The target was an alpha/beta fold hydrolase from Streptomyces.

Target sequence: MRQMLECLIDEKLDTDPDKRERHVLEHARAELTAGQQAQGSGDVARRLVNACTTLLALPGIRRAGQWASGRLMLGDLAQVTRYLARAEPDRDGRTLDERIRDRILAPLGDGRPAVVIAHSLGSVVALECLYHHSGSVPLLVTLGSPLGMRTVVRPRLRPQPPATPDCVERWLNYWDRDDLIAPRPWLERDMLPSSAGCLPESARVDSDGIWVHTATKYLAQASVAGPVVEALRREGETAST

Starting minibinder sequence: SDLEEEMAETEEKINKLAKKEKKELGVKGNRILFILDPKITKETLKGLEKFRKFLKKAMKELKEAEKS

The predicted pose of the binder on its target:
């Protein structure tokens, strides 16, 4: 958990932030350093939430995070970290990530075409599932995707190097500049094309408030709905050249 | 595990709603699958309601364009 926050801070520092943004990032790092001297698990958790709350001020001082929003950020990051740990085997030796993929893939099992809409951790699960999917996905939509985290997420994806799954005809990736879980907007720079040449197409959305990472905020964007309706209605379309 | 169960419960509930709404919209194309955060909240359902409204608007606009 701490390691993911440190890497997030470092990725943001690599973007050559302005003076205000550097101050916020340095303050969040100081919160994590204080956590290294923490006693007991409750004290560590509080300092991690404080660091997340501090990072929520990056969009602007007026958007300084509430402690509750820092807990939501930490919770979402913890879920991603837990999945990518490839740990927590059951009695049969199946790890948590394997069990999640098996249950999430089950609805696709008959191979009928599906539009897939995946948010946050769901986008990581969807990507890894779809590599092995033999059916058709005419549209993959990713919302607030952590797939752009080059130091803690991208190196842990399976398979390596990450690519657009061959079952995906079109991949739309929506990001909000203020969404700290999606720190890099252009997934097409981080993915190999599918065998048909498909790459993610990243587009910006703008939502209100302090914590914009939620599926609610992304699904409330009209620009997301149009391509989805078009993909849901397609029948008898000939293959593109 | 709690993460596995919460994701599966969320998927089941949301995709049942999505299937019902697709049928009510009269869309006979590709099916839709959501893979969202593990826990459904009032905020999650509010977002899906707004998305449903945008889907209806987009469908109406496409049908009107087809009449041209």
């Amino acid at each position: 958990m701490r390691q993911m926050l440190e890497c997030l801070i470092d990725e943001k520092l690599d973007t050559d932030p302005d003076k205000r943004e550097r101050h916020v990032l340095e303050h969040a790092r100081a919160e994590l350093t204080a956590g290294q001297q923490a006693q007991g698990s409750g004290d560590v958790a509080r300092r991690l939430v404080n660091a997340c709350t501090t990072l929520l001020a990056l969009p602007g001082i007026r958007r300084a995070g509430q402690w509750a929003s820092g807990r939501l950020m930490l919770g979402d990051l913890a879920q991603v970290t837990r999945y990518l740990a490839r740990a927590e085997p059951d009695r049969d030796g199946r790890t948590l990530d394997e069990r999640i993929r098996d249950r999430i893939l089950a609805p696709l099992g008959d191979g009928r075409p599906a539009v897939v809409i995946a948010h946050s951790l769901g986008s990581v699960v969807a990507l890894e599932c779809l590599y092995h999917h033999s059916g058709s996905v005419p549209l993959l939509v990713t919302l607030g995707s952590p797939l752009g985290m080059r130091t803690v997420v991208r190196p842990r994806l399976r398979p390596q190097p990450p690519a657009t799954p061959d079952c995906v005809e079109r991949w739309l990736n929506y990001w909000d500049r203020d969404d700290l879980i999606a720190p890099r907007p252009w997934l097409e720079r981080d993915m190999l094309p599918s065998s048909a040449g498909c790459l993610p197409e990243s587009a910006r959305v703008d939502s209100d408030g302090i914590w914009v990472h939620t599926a609610t905020k992304y699904l409330a964007q009209a620009s997301v709905a149009g391509p989805v309706v078009e993909a849901l209605r397609r029948e008898g379309e000939t293959a593109s050249t | 595990s709690d993460l596995e169960e919460e994701m599966a419960e969320t998927e089941e509930k949301i995709n049942k709603l999505a299937k019902k709404e697709k049928k009510e919209l009269g869309v006979k194309g590709n099916r839709i699958l959501f893979i969202l955060d593990p826990k459904i909240t009032k905020e999650t359902l509010k977002g899906l309601e707004k998305f449903r409204k945008f889907l209806k608007k987009a469908m109406k606009e496409l049908k009107e364009a087809e009449k041209s």

Every structure and effect described here was computed from a model of the interface, and none was measured.

## Round 1

The binder received p.Asn30Asp, p.Arg31Asn, p.Pro38Thr and p.Ala58His. Its loop residues Asn30 and Arg31 had hydrogen-bonded to the target's backbone, while Pro38 touched target Gln79 and helical Ala58 touched target Val229. Predicted binding was much weaker. No reliable arrangement of the complex emerged, so no single swap could be blamed.

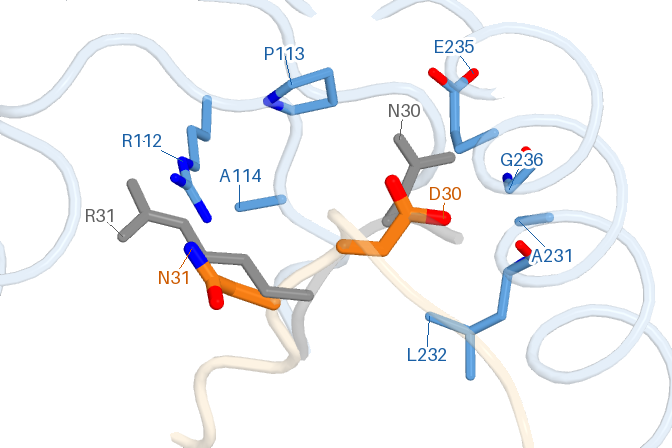
Swaps p.Arg31Asn and p.Asn30Asp, with old side chains gray, new ones orange, and target residues including Arg112 and Leu232 blue. Throughout, dashed lines are the polar contacts of just the one model drawn; the description keeps to bonds found in a majority of the models.

## Round 2

The swap p.Arg31Glu replaced an arginine that formed a salt bridge with target Asp110 but lay against the like-charged target Arg112. It came out ahead in the prediction and became the parent sequence. Glu31 formed a salt bridge with target Arg112 and kept the backbone pairing with target Pro113 and Val115. Turning repulsion into attraction probably helped in this pose.

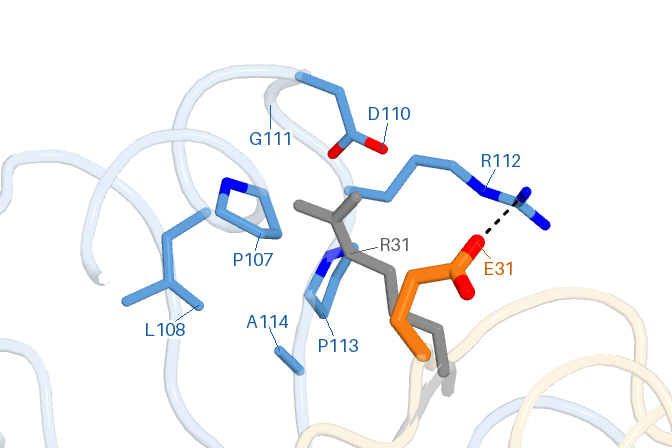
Swap p.Arg31Glu beside target Asp110 and Arg112.

## Round 3

The first helix took p.Leu3Pro, p.Ala8Val and p.Lys22His, and the strand took p.Phe34Trp. Leu3 had packed against target Ile100 and Leu121, Ala8 grazed target Arg103, Lys22 lay near target Arg112, and Phe34 met target Ile117 and Leu219. The design ranked far worse and could not be placed confidently. Proline may have disturbed the helix, or tryptophan crowded its site.

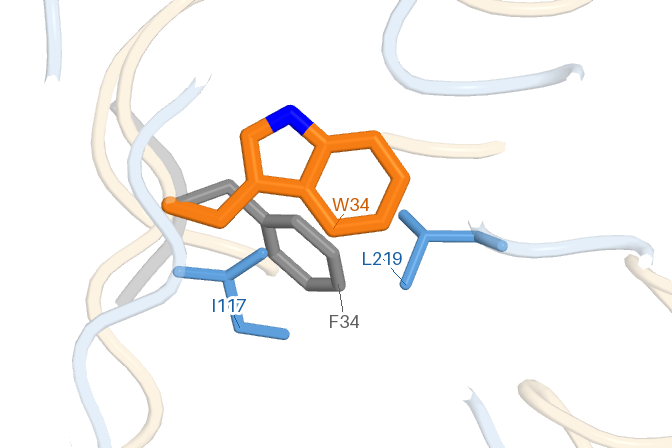
Swap p.Phe34Trp with target Ile117 and Leu219.

## Round 4

This round combined p.Glu4Asp, p.Glu31Asp, p.Lys50Ile and p.Phe54Thr. Glu4 had paired with target Arg99 and Arg103, and Glu31 with target Arg112; in the second helix, Lys50 and Phe54 both touched target Ala220. The set was predicted to weaken binding greatly. Asp31 kept its salt bridge, but Asp4 lost the one to target Arg99, and the first helix lost contact with target Leu121. Shorter side chains may have lacked the necessary reach.

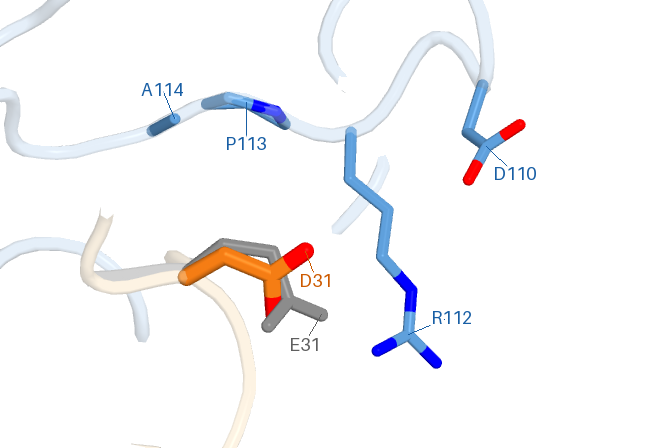
Swap p.Glu31Asp near target Arg112 and Ala114.

## Round 5

The swaps p.Glu4Gln and p.Leu36Val altered the partner of target Arg99 and Arg103 and a strand leucine that brushed target His119 and Ala215. The pair came out far behind in the prediction, without a dependable pose. Neutralizing Glu4 was a plausible cause, although neither swap was tested alone.

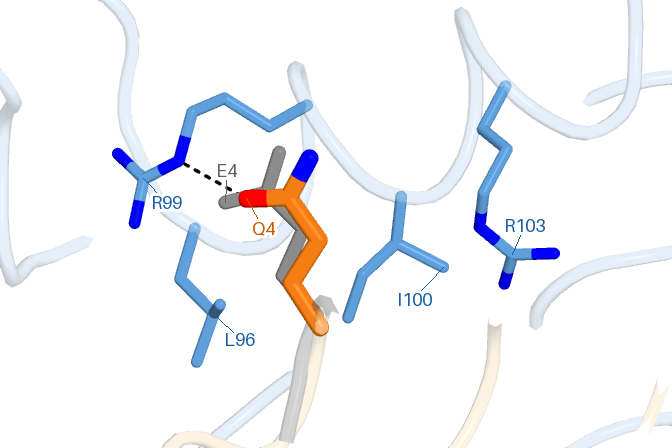
Swap p.Glu4Gln with target Arg99 and Arg103.

## Round 6

Here p.Glu11Lys, p.Asn30Asp, p.Leu33Ile and p.Pro38Asn came together. Glu11 had touched target Ile104 and Pro107, Asn30 bonded to target Ala231, Leu33 covered target Pro107 and Leu108, and Pro38 met target Gln79. Predicted binding was far weaker. Asp30 sat near target Glu235, neither Lys11 nor Ile33 packed against target Pro107, and binder Glu31 lost its salt bridge. Repulsion and poorer packing may both have contributed.

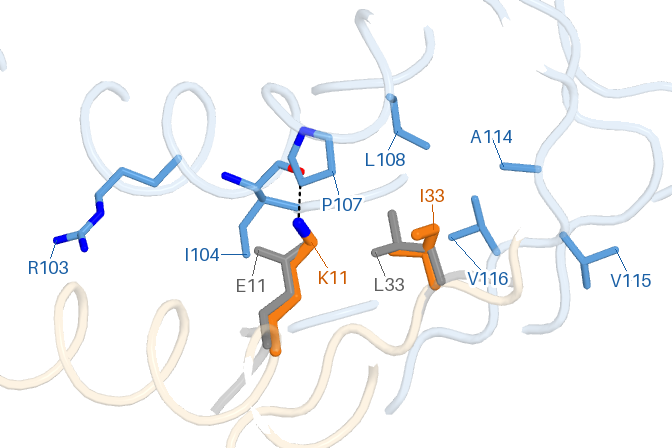
Swaps p.Leu33Ile and p.Glu11Lys with target Ile104, Pro107 and Leu108.

## Round 7

Alone, p.Asn30Asp replaced an amide that hydrogen-bonded to the backbone of target Ala231 and rested against target Leu232 and Glu235. It was predicted to be very harmful. Aspartate, which cannot donate that bond, placed a negative charge beside target Glu235, probably a costly exchange with the loop in this position.

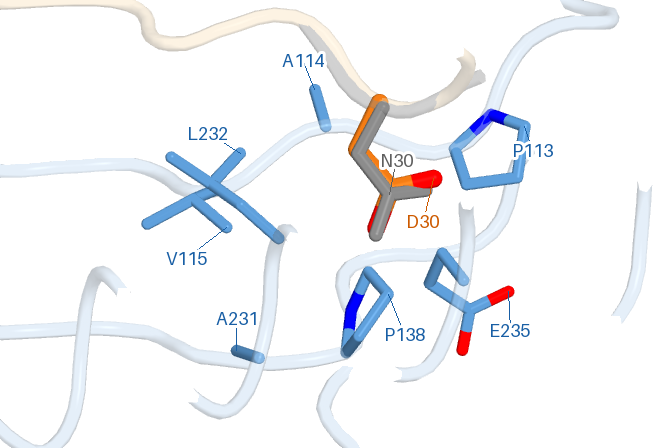
Swap p.Asn30Asp beside target Ala231 and Glu235.

## Round 8

Next, p.Asn30Asp accompanied p.Phe54Asn, changing the partner of target Ala231 and a ring lying across target Ala220, Gln221 and Ala222. The result ranked much worse. No trustworthy contacts were available, but losing the ring may have compounded the aspartate's cost.

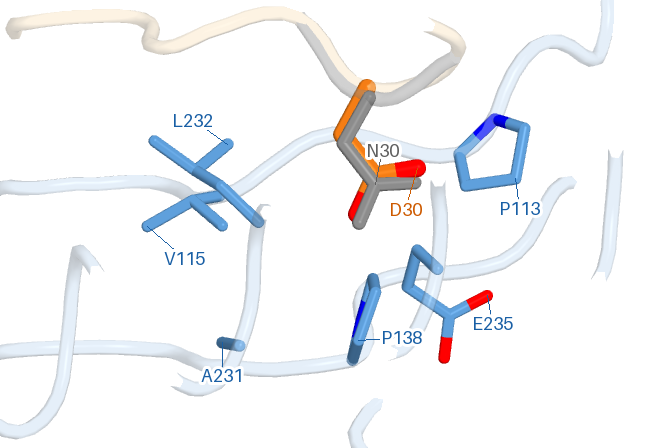
Swap p.Asn30Asp with target Pro113, Ala231 and Leu232.

## Round 9

The single swap p.Pro38Thr changed the loop residue resting on target Gln79. It was predicted to weaken binding sharply. Thr38 kept that contact and added a hydrogen bond, so the contacts did not explain the result. Proline's rigidity may have helped shape the loop.

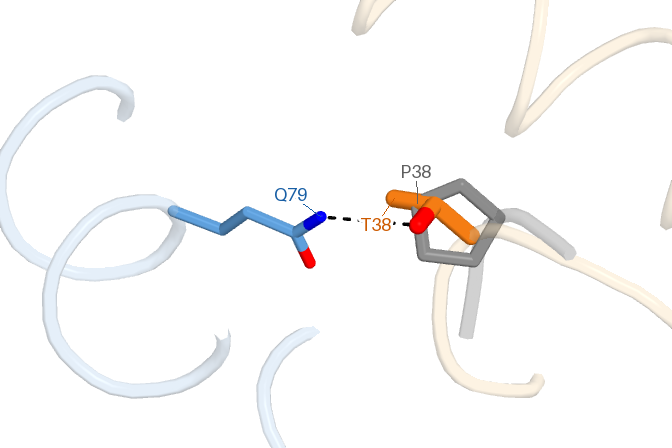
Swap p.Pro38Thr beside target Gln79.

## Round 10

The reversion p.Glu31Arg joined p.Leu36Arg, p.Asp37Ser and p.Ala58Ser. Glu31 had paired with target Arg112, Leu36 grazed target His119, Asp37 lay near target Asp76, and Ala58 touched target Val229. This design fell far behind in the prediction, and its placement was uncertain. Undoing the gain from round 2 probably contributed.

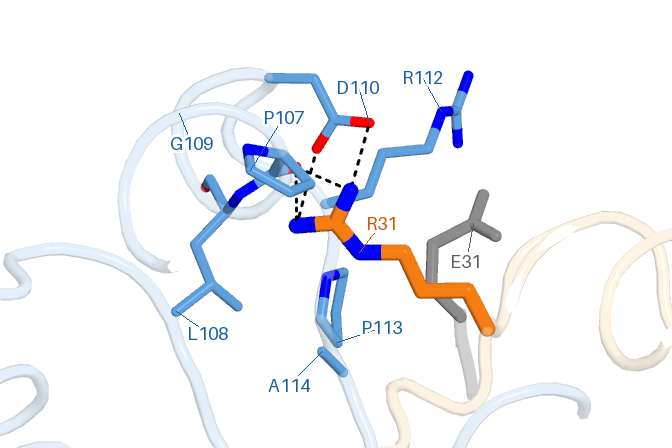
Swap p.Glu31Arg near target Asp110 and Arg112.

## Round 11

The swaps were p.Glu11Asn, p.Asn30Asp, p.Glu31Val and p.Phe34Tyr. Glu11 had touched target Ile104 and Pro107, Asn30 bonded to target Ala231, Glu31 paired with target Arg112, and Phe34 met target Ile117 and Leu219. Predicted binding was stronger, and all four entered the parent sequence.

The pose shifted, with the binder's strand slipping by one residue. Tyr34 took over Leu33's backbone pairing with target Val115 and Ile117 and hydrogen-bonded to the backbone of target Ile104, a residue Asn11 still touched. Val31 packed against target Leu232, while Asp30 now lay against target Arg112. That new environment may explain why a previously harmful aspartate was tolerated, though no individual swap could be credited.

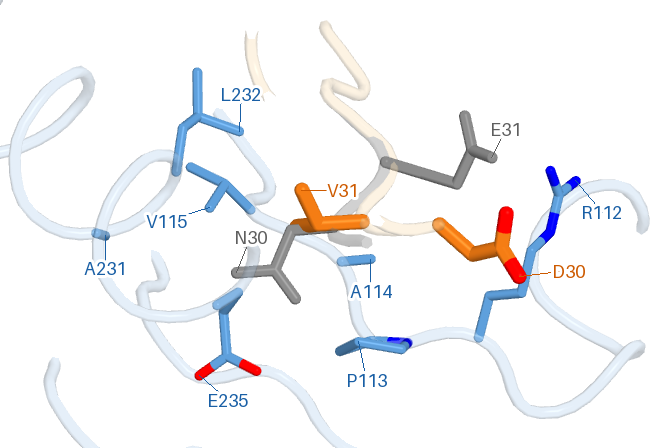
Swaps p.Glu31Val and p.Asn30Asp with target Arg112, Leu232 and Glu235.

## Round 12

The second helix received p.Gly47Glu and p.Phe51Ile. Gly47 had skimmed target Thr216 and Leu219, while Phe51 nestled among target Ile117, Leu219, Val224, Ala225 and Val228. The pair was predicted to be strongly harmful. Glu47 touched target Thr216, and Ile51 reached only target Thr216 and Leu219, suggesting an underfilled hydrophobic pocket.

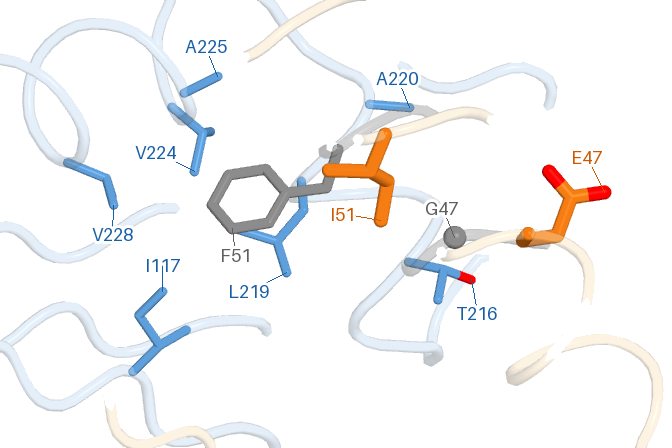
Swaps p.Phe51Ile and p.Gly47Glu with target Thr216, Leu219 and Val228.

## Round 13

This round brought p.Leu33Tyr, p.Glu43Asp, p.Gly47Gln and p.Phe54Gly. Leu33 had contacted target Val115, Ile117 and Leu232, Glu43 and Gly47 adjoined target Thr216, and Phe54 covered target Ala220 through Ala222. The combination ranked far worse. Tyr33 took the site that Tyr34 had occupied, apparently returning the strand to its earlier register, and Gly54 made no lasting contact. Either change could have been costly.

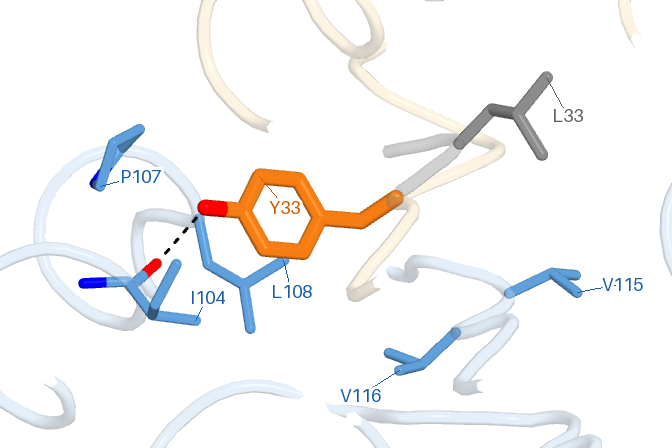
Swap p.Leu33Tyr near target Ile104, Pro107 and Leu108, with the old binder laid onto the new pose.

## Round 14

The swaps p.Ile32Lys and p.Asp37Met changed a strand residue touching target Leu108, Arg112 and Ala114 and a loop residue hydrogen-bonded to target His119. Together they were predicted to strengthen binding, giving a new parent sequence. Despite nearby target Arg112, Lys32 formed a salt bridge with target Asp110 and bonded to the backbone of target Pro107. Met37 packed against target His119 and Ala215. Either gain might have mattered, but Lys32's resemblance to the original Arg31 cautioned against a simple charge rule here.

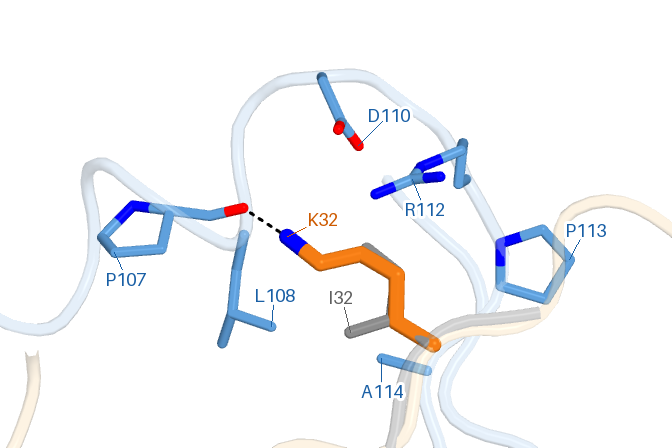
Swap p.Ile32Lys with target Pro107, Asp110 and Arg112.

## Round 15

The binder took p.Ser1Thr, p.Asn11Gln, p.Lys28Arg and p.Phe51Tyr. Ser1 and Lys28 had made only glancing contacts, Asn11 touched target Ile104, and Phe51 filled the hydrophobic pocket. Predicted binding was much weaker. Tyr51 bonded to the backbone of target Val224 but lost target Val228. Burying a hydroxyl may have cost more than the bond repaid, although the other swaps could have contributed.

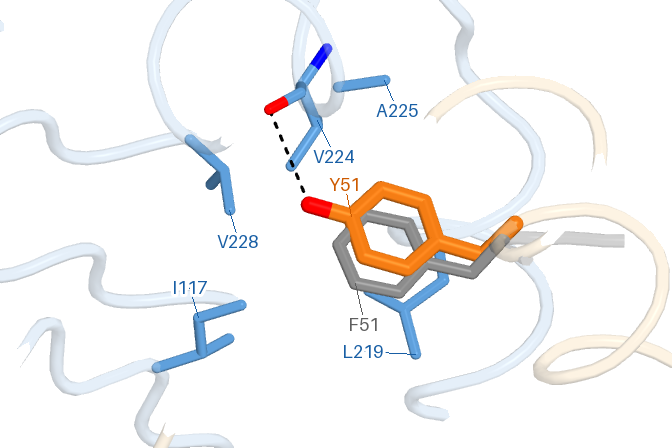
Swap p.Phe51Tyr among target Ile117, Val224 and Val228.

## Round 16

Here the swaps were p.Glu6Ile, p.Asp30Tyr, p.Lys50Glu and p.Leu62Phe. Glu6 had brushed target Gln79, Asp30 touched target Arg112, Lys50 met target Ala220, and Leu62 lay against target Glu230 and Arg233. The design came out far behind in the prediction. Both new rings added contacts, while binder Thr44 lost its hydrogen bond to target Thr216. These modest changes did not clearly explain the loss.

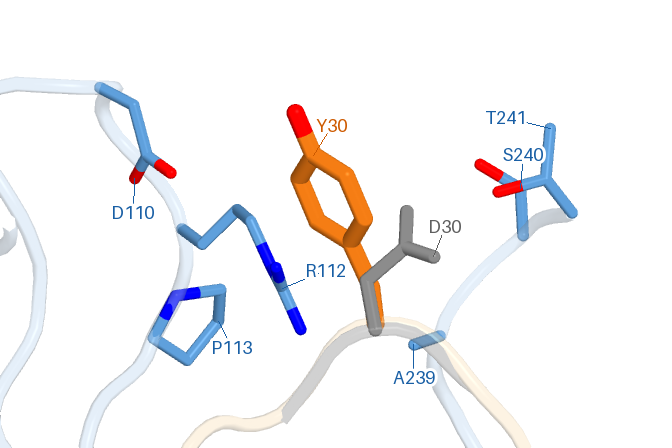
Swap p.Asp30Tyr beside target Arg112 and Pro113.

## What the predictions favored

The best design came from round 14 and ranked far better than the start, with a confidently modelled interface. It carried p.Glu11Asn, p.Asn30Asp, p.Arg31Val, p.Ile32Lys, p.Phe34Tyr and p.Asp37Met.

Final sequence: SDLEEEMAETNEKINKLAKKEKKELGVKGDVKLYILMPKITKETLKGLEKFRKFLKKAMKELKEAEKS

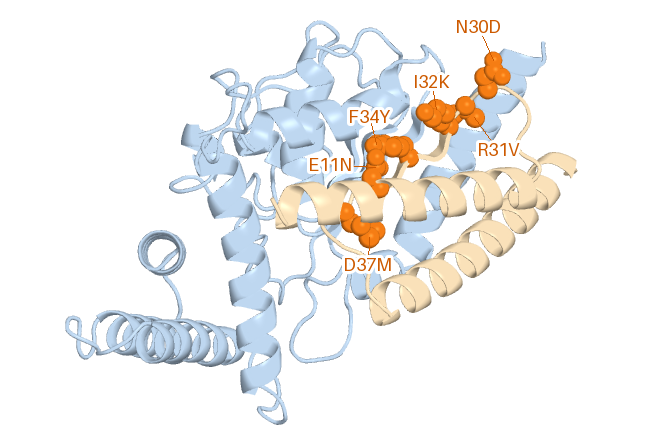
The final complex, with the target pale blue, the binder pale orange and side chains differing from the start as orange spheres.

The predictions favored a binder strand that paired through Lys32, Tyr34 and Leu36 with the target's backbone from Pro113 to His119. In that register, Lys32 reached target Asp110, Tyr34 combined ring packing with a hydrogen bond, and Val31, Leu33 and Met37 supplied nonpolar contacts. Proline was preferred over threonine at binder position 38.

The favored helices offered hydrophobic Leu3 and Met7 to target Ile100 and Leu121, and acidic Glu4 to target Arg99 and Arg103. They placed Phe51 in the nonpolar pocket around target Leu219 and Val228, with Phe54 alongside.

Designs that shortened or neutralized Glu4, or replaced either phenylalanine, ranked far worse, though always with other swaps present. The clearest feature to avoid was an acid at binder position 30 facing target Glu235; the predictions accepted that same acid once the register brought it beside target Arg112.